Q: A phenylalanine sits in a loop at this site on the Drosophila MD-2-related lipid-recognition domain-containing protein, flanked by valine and aspartate.

The target is: MKWAIVLIVAQVVHHIAGEQAYVVSNEQLEPFEGDSETLVIFDNLKTIGRERAINGSFSFLGDMNNDDFKVSVELYSSPNNDGDFKRMVFDVPQTSICECFKKFYVQFVQPSVSDGETTNFPLVGEDTCPIPQGEYYIKSVLFNTQDWPEQVPRGMVKAIITFFTGGKNVGGFIMVVKIEDRQN

The starting minibinder, of 69 residues, is: PIRFRMHKVEDADEGEAAAALEFLYYFLEEADDFELEDEDMEIAEEFYMGDEDYREEFLDFRRRYYASQ

Predicted starting complex, target first:
């Protein structure tokens, strides 16, 4: 009895502290221009190598501040991995950009990068915004999913990230990931 | 303020439902300003109240959300 309980507790602790039941890989990264003006440039971000790591650079042509910029995230899924995408039950409507950095980037992206090693994008905190205009590099980054939801849809997920100023699309990118059960 | 928009969809899978509810809790607990419009709450209610696997967790979220307002 005691030994079985210890084994169960150890398995639960190992699962919680270990890795997600799924793995994520990059399928597609496609930049797009704004409708009339482009203020964010993602053309030089690509996937590289067998692992399809994200590599290159992106540029902000203005200071990313809450007064001037908003971001939206539209979500679609292709559960059969066939590229037939259906709108997901939720999305993130246009939201002030510093809130997006503090609540989305910090939680879901920042664990995947190391300031001064894999990126020069600042370590986001309460005093980081506005993010200055400039060019930022990404060196061979794979997503660290430790802080992602425990349950996520399997198949492909498409995220359309769009930047706005004055309600106008000023560019963005489409990210498609493949999410599958971890093998063992 | 951080906002979520909910969509009426016919074929959301279980992983999508679970992920959306985890995001709702995350923003309720972690955002200084988290806001669901009445229309989005109505859609979430319609989506989760019919799902016996998520109904009780959603009701807990909704109770906490309105208590925080």

How do they meet?

A: That residue, target Phe90, touches the binder's opening loop and first helix. The binder loop forms backbone hydrogen bonds with target Val89 and Asp91, while the helix also reaches target Pro149 and the helical residues Lys103, Phe104 and Phe108. The structures and binding effects described here, however plausible, are computed predictions, not measurements. Every replacement is in the binder, and each design is compared with the incumbent, the best so far.

Q: Binder Met6 grazes target Val89 and Phe90, while His7 lies against both and Arg87, hydrogen-bonding to Asp91 and the Val89 backbone. If we make p.Met6Leu and p.His7Asp, do we lose affinity?

A: Yes, predicted affinity falls sharply, and no reliable pose emerges. Asp7 may repel target Asp91, though Leu6 could contribute. The start remains the incumbent.

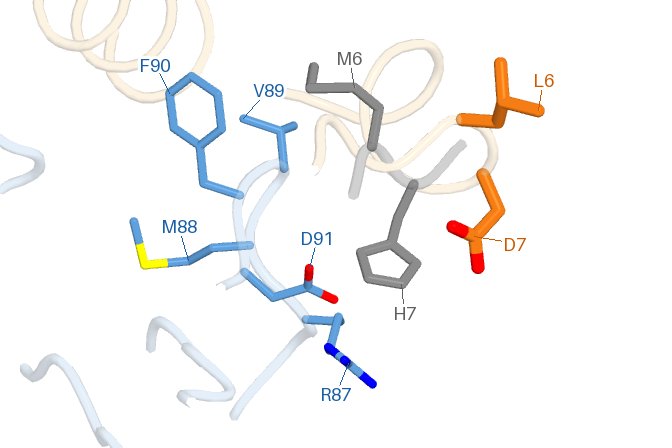
The replacements p.His7Asp and p.Met6Leu, with old side chains gray, new ones orange, and target Arg87 through Asp91 blue. Here and below, any dashes link polar atoms that lie close in one sampled model; the discussion ignores those that don't recur across predictions.

Q: Binder Phe4 rests on target Val92, and Ala18 on target Gln151. Does the binder bind better with p.Phe4Gln and p.Ala18Lys?

A: No, it is predicted to bind far worse, and its placement is uncertain. Either losing a hydrophobic contact or adding a long, charged side chain could be responsible.

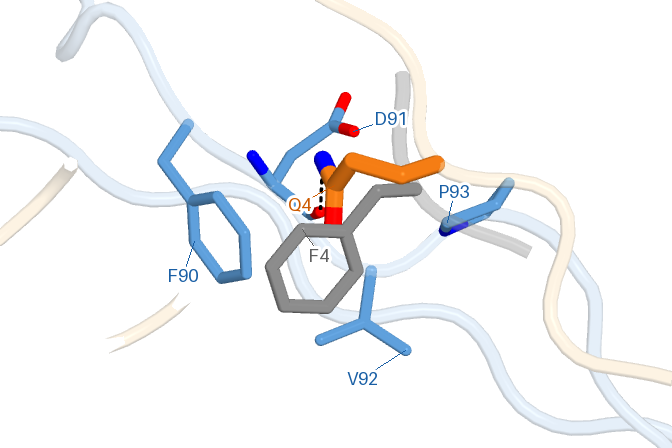
The replacement p.Phe4Gln beside target Phe90 through Pro93.

Q: Binder Arg5 forms a salt bridge and backbone hydrogen bond with target Asp91 and touches Pro93. Binder Glu22 meets target Pro149 and hydrogen-bonds to the Glu150 backbone. Is p.Arg5Leu with p.Glu22Arg enhancing, neutral or detrimental?

A: Strongly detrimental in the prediction, with no dependable pose. Leucine cannot form that salt bridge, and arginine probably cannot reproduce glutamate's hydrogen bond.

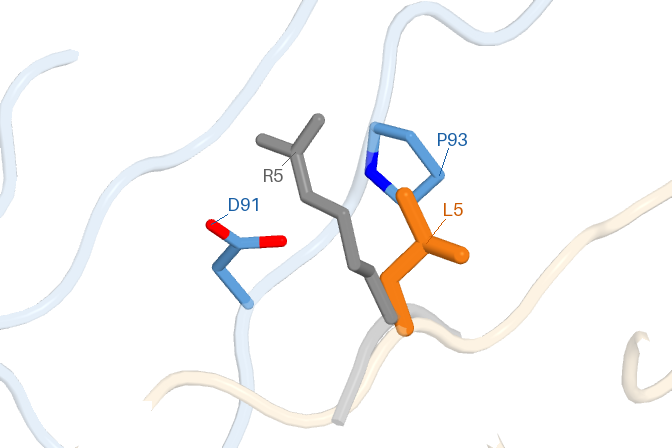
The replacement p.Arg5Leu, overlaid on the earlier pose, with target Asp91 and Pro93.

Q: Binder Val9 touches target Val89, while Glu16 lies against target Met88 and Val89, hydrogen-bonding to the latter's backbone. Do p.Val9Trp and p.Glu16Ile cost affinity?

A: Yes, modelled affinity drops steeply, leaving the pose unresolved. Isoleucine's side chain cannot accept a hydrogen bond, and tryptophan may crowd the target loop.

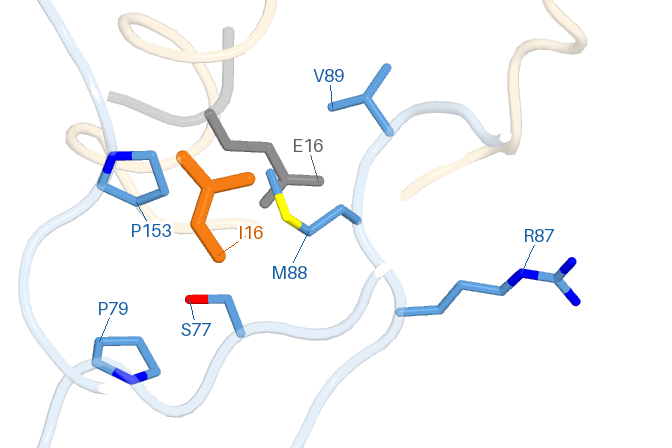
The replacement p.Glu16Ile among target Met88, Val89 and Pro153.

Q: Binder Phe4 contacts target Val92, and Phe23 sits among target Phe90, Phe108 and Pro149. Is binding better with p.Phe4Leu and p.Phe23Ile?

A: Yes, far better by prediction, and this becomes the incumbent. Ile23 keeps the same partners, while Leu4 only brushes the target. Binder Met6 gains contact with target Phe90, and Ala19 with target Val152. The smaller isoleucine may let the helix settle closer, although its effect is not isolated.

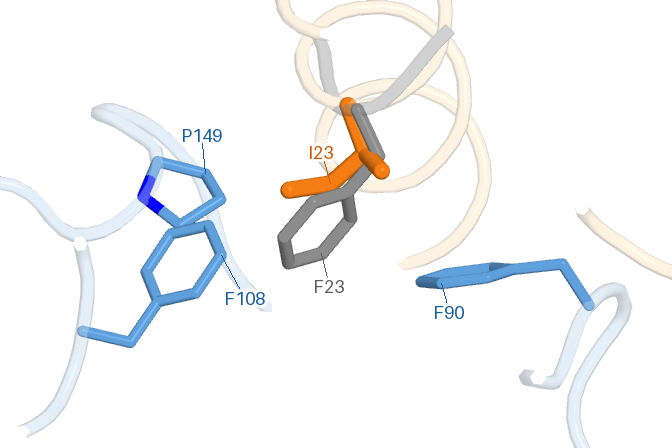
The replacement p.Phe23Ile among target Phe90, Phe108 and Pro149.

Q: Binder Tyr26 touches target Gln107 and hydrogen-bonds to the backbone of Lys103, which binder Glu30 scarcely reaches. How would you classify p.Tyr26Lys with p.Glu30Asp?

A: Detrimental to predicted affinity. Asp30 gains a salt bridge with target Lys103, but Lys26 retains only Gln107, and binder Ile23 loses target Phe108. Losing the aromatic ring may outweigh the new charge pair.

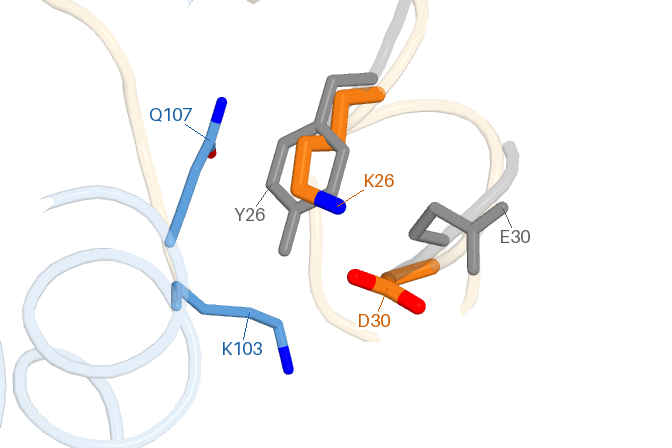
The replacements p.Tyr26Lys and p.Glu30Asp beside target Lys103 and Gln107.

Q: Binder Ala19 touches target Pro149 and Val152, and Tyr26 meets target Lys103 and Gln107. If we make p.Ala19Tyr and p.Tyr26Asn, do we lose affinity?

A: Yes, computed affinity falls greatly. Tyr19 adds target Met88, Phe90 and Pro153, but Asn26 loses Gln107, and binder Ile23 loses Phe108. Bulk at 19 may lift the helix, or asparagine may cover too little surface.

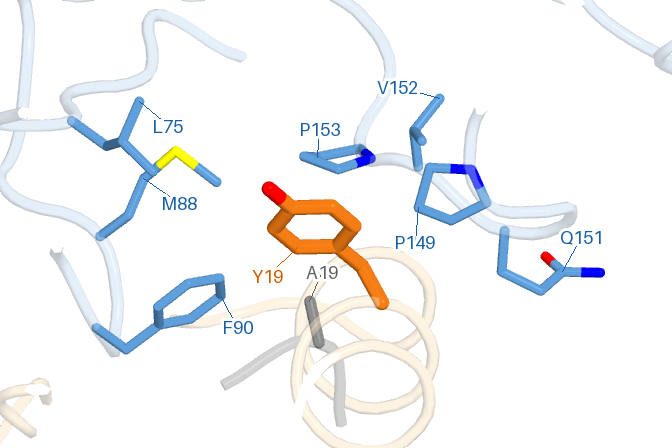
The replacement p.Ala19Tyr near target Met88, Phe90, Pro149 and Val152.

Q: At those same positions, do p.Ala19Met and p.Tyr26Trp give better binding?

A: No, predicted binding is about the same, so the incumbent stays. Met19 adds target Phe90 and Pro153. Trp26 lacks the hydrogen bond but covers target Lys103, Gln107 and Phe108, the last of which binder Ile23 loses. A flexible chain at 19 with an aromatic ring at 26 seems tolerable.

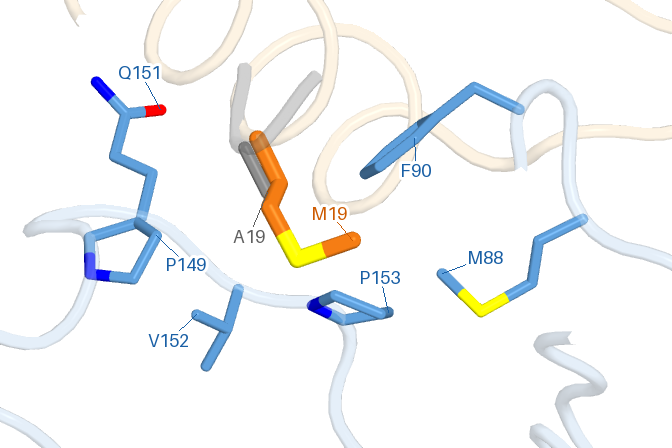
The replacement p.Ala19Met near target Phe90, Pro149, Val152 and Pro153.

Q: Binder Arg3 skims target Val92 and Pro93, and Glu22 engages target Pro149 and the Glu150 backbone. Is p.Arg3Pro with p.Glu22Asp enhancing, neutral or detrimental?

A: Highly detrimental, as modelled. Pro3 meets target Thr95, Lys103 and Phe104, while binder Ile2 loses target Glu99. Asp22 bonds to the target's Gln151 backbone instead. A redirected loop or the shorter acid could explain the loss.

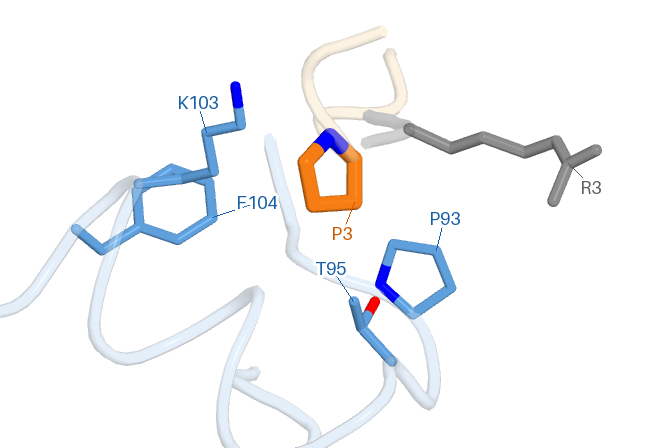
The replacement p.Arg3Pro with target Pro93, Thr95, Lys103 and Phe104.

Q: Binder Glu16 bonds to the target's Val89 backbone and touches Met88 and Pro153, while binder Tyr54 has no lasting target contact. Do we lose affinity with p.Glu16Pro and p.Tyr54Met?

A: Yes, a large loss is predicted. The binder shifts, Pro16 touches only target Pro79, and Met54 finds no steady partner. The missing hydrogen bond is a plausible cause.

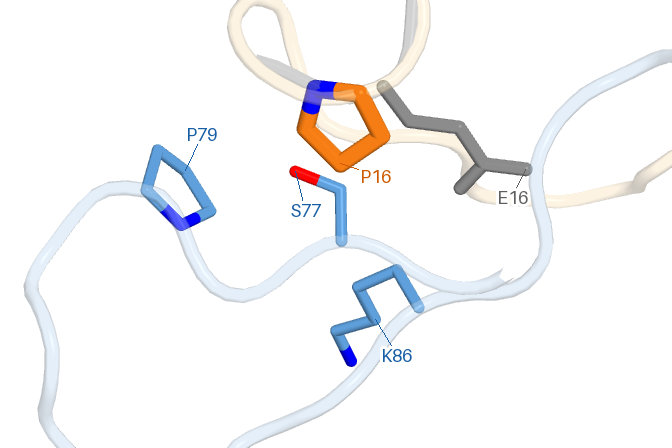
The replacement p.Glu16Pro near target Ser77, Pro79 and Lys86, with the old binder overlaid on the new pose.

Q: Binder Gly15 lightly touches target Gln151, Val152 and Pro153, and Tyr54 has no consistent partner. Is binding better with p.Gly15Ala and p.Tyr54Gln?

A: No, it is expected to be far worse. Neither new residue holds a target contact, the pose moves, and binder Glu16 loses target Met88 and Val89. Position 15 may lack room for a methyl group, or Tyr54 may support the binder's fold; the contacts do not settle it.

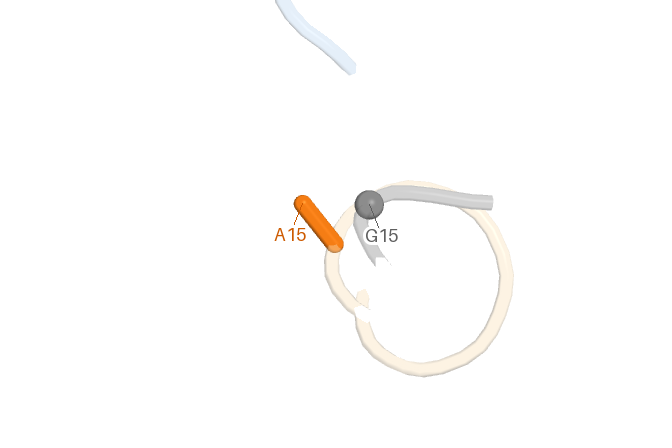
The replacement p.Gly15Ala, with the old binder overlaid on the new pose and no target residue close enough to draw.

Q: Binder Arg3 brushes target Val92 and Pro93, and Glu16 holds the target's Val89 backbone. How would you classify p.Arg3Tyr with p.Glu16Phe?

A: Very detrimental to computed affinity. Tyr3 hydrogen-bonds to target Glu99, but binder Ile2 loses both Glu99 and Lys103. Phe16 touches target Ser77, Met88 and Pro153 without bonding to Val89. The new rings apparently fail to repay what is displaced.

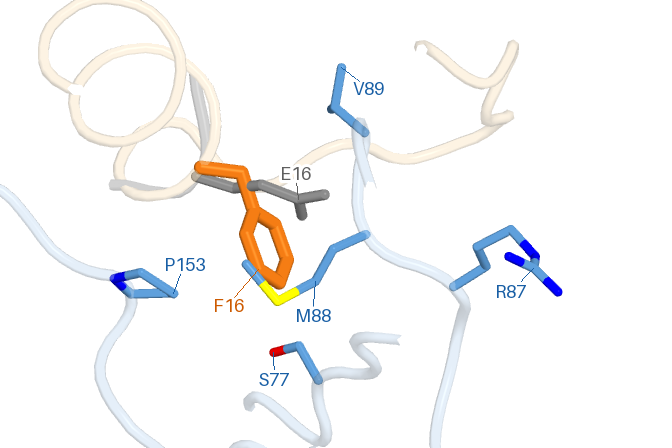
The replacement p.Glu16Phe among target Ser77, Met88, Val89 and Pro153.

Q: Binder His7 lies against target Arg87 and Phe90 and bonds to Asp91; both it and binder Glu16 bond to the Val89 backbone. If we make p.His7Tyr and p.Glu16Asp, do we lose affinity?

A: No, we gain predicted affinity, and this becomes the incumbent. Tyr7 keeps histidine's contacts and adds a hydrogen bond to target Arg87. Asp16 preserves the Val89 bond, and binder Ala20 now touches that valine. The larger ring, the shorter acid or both may fit this loop more snugly.

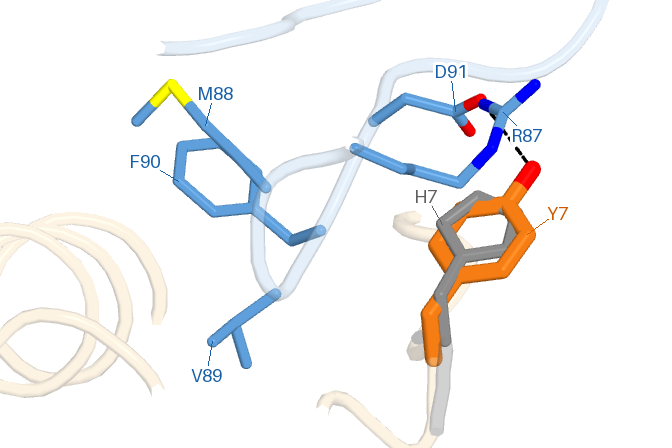
The replacement p.His7Tyr beside target Arg87 through Asp91.

Q: Binder Ala17 grazes target Val89, and Phe47, in the binder's second helix, rests on it. Is binding better with p.Ala17Val and p.Phe47Arg?

A: Yes, better in the prediction, so both carry forward into a new incumbent. Val17 still only grazes target Val89, Arg47 still rests on it, and binder Arg5 loses its salt bridge with target Asp91. These contacts do not explain the gain.

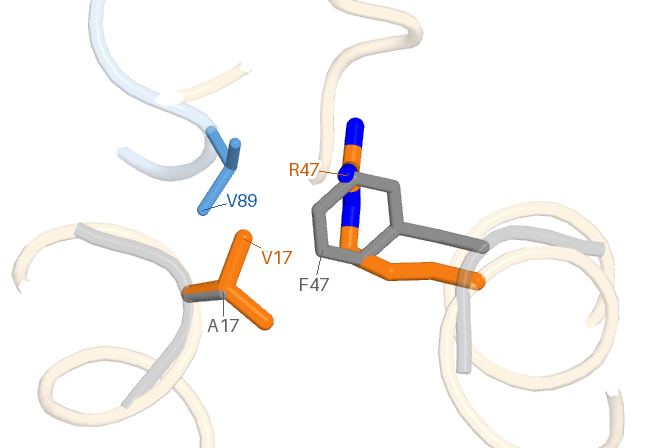
The replacements p.Phe47Arg and p.Ala17Val beside target Val89.

Q: Binder Asp11 has a backbone hydrogen bond with target Lys86, and Asp13 touches target Pro79 and Pro153. Is p.Asp11Glu with p.Asp13Tyr enhancing, neutral or detrimental?

A: Severely detrimental by prediction, with no trustworthy pose. Larger side chains may disturb the turn into the binder's first helix.

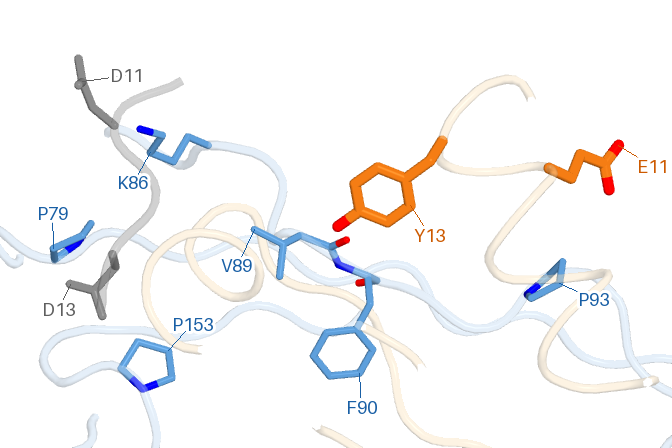
The replacements p.Asp13Tyr and p.Asp11Glu, overlaid on the earlier pose, with target Pro79, Lys86 and Pro153.

Q: Binder Asp13 meets those same prolines, and Ile23 sits among target Phe90, Phe108 and Pro149. Do p.Asp13Pro and p.Ile23Phe cost affinity?

A: Yes, modelled affinity falls a long way. Pro13 keeps only target Pro79, while Phe23 retains isoleucine's partners. Binder Asp11 loses its bond to target Lys86, and Ala19 loses target Pro149. This fits a preference for isoleucine at 23, though proline may also distort the turn.

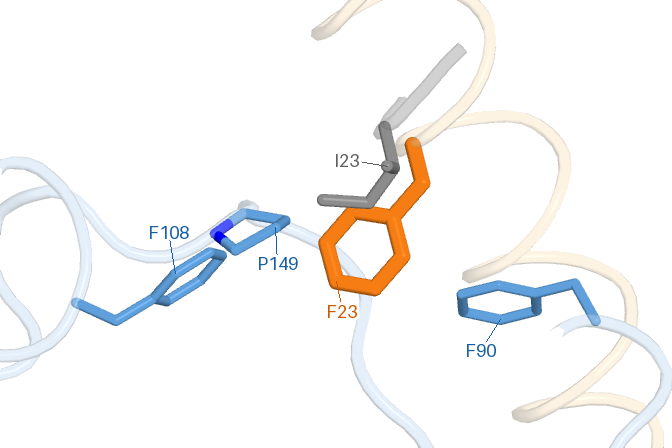
The replacement p.Ile23Phe among target Phe90, Phe108 and Pro149.

Q: Binder Ala20 lies against target Phe90. Binder Glu22 touches target Pro149 and bonds to the Glu150 backbone despite their like charges. Is binding better with p.Ala20Leu and p.Glu22His?

A: No, predicted binding is much worse, with no settled placement. Leucine may crowd target Phe90, and histidine may miss the backbone bond.

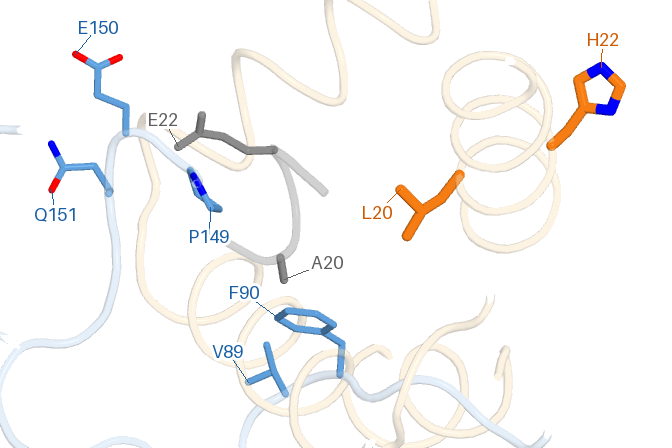
The replacements p.Glu22His and p.Ala20Leu, overlaid on the earlier pose, with target Phe90, Pro149 and Glu150.

Q: Binder Glu22 meets target Pro149 and Glu150, and Phe27 leans on target Lys103 and Phe104. How would you classify p.Glu22Leu with p.Phe27Tyr?

A: Strongly detrimental to expected affinity, and the pose is uncertain. Leucine offers no side-chain hydrogen bond, and tyrosine's hydroxyl may sit poorly against target Phe104.

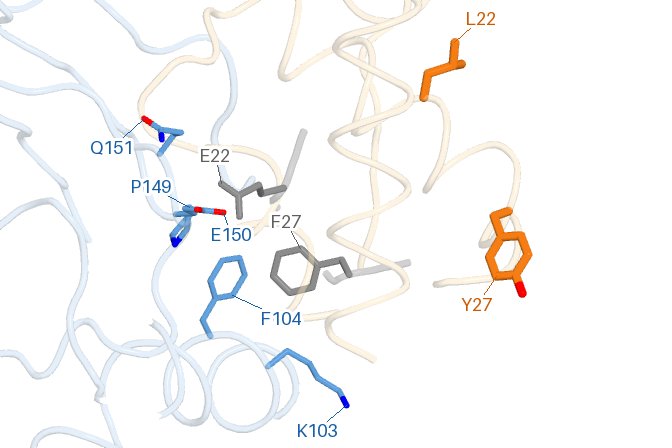
The replacements p.Glu22Leu and p.Phe27Tyr, overlaid on the earlier pose, with target Lys103, Phe104, Pro149 and Glu150.

Q: Which design ranks best overall?

A: The one carrying p.Phe4Leu, p.His7Tyr, p.Glu16Asp, p.Ala17Val, p.Phe23Ile and p.Phe47Arg. It is predicted to bind far better than the start, with a confidently modelled interface.

Its sequence is: PIRLRMYKVEDADEGDVAAALEILYYFLEEADDFELEDEDMEIAEERYMGDEDYREEFLDFRRRYYASQ

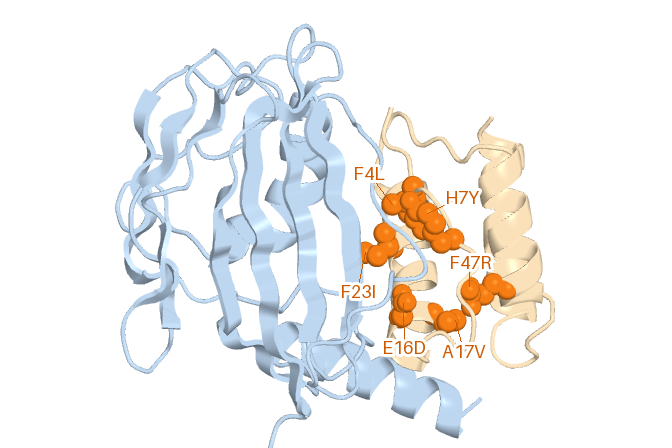
The whole final complex, with the target pale blue, the binder pale orange, and side chains that differ from the start as orange spheres.

Q: What does this target want from a binder?

A: The predictions favor a loop whose positions 5 and 7 pair with the backbone of target Asp91 and Val89, with tyrosine at 7. On the helix, they favor an acid at 16, aspartate in the best design, to hold the Val89 backbone, and glutamate at 22 to reach the backbone of target Glu150. For the target's hydrophobic surface around Phe90, Phe104, Phe108 and Pro149, they favor alanine at 20, isoleucine at 23, an aromatic ring at 26 and phenylalanine at 27.

They disfavor an acid at binder position 7, nonpolar residues at 16, proline or tyrosine at 3 or 13, and replacing Gly15, Glu22 or Tyr54. Because the replacements come in pairs, each preference is an inference. Overall, the predictions favor preserving hydrogen bonds to the target's loop backbones and a close fit over adding contacts through bulk.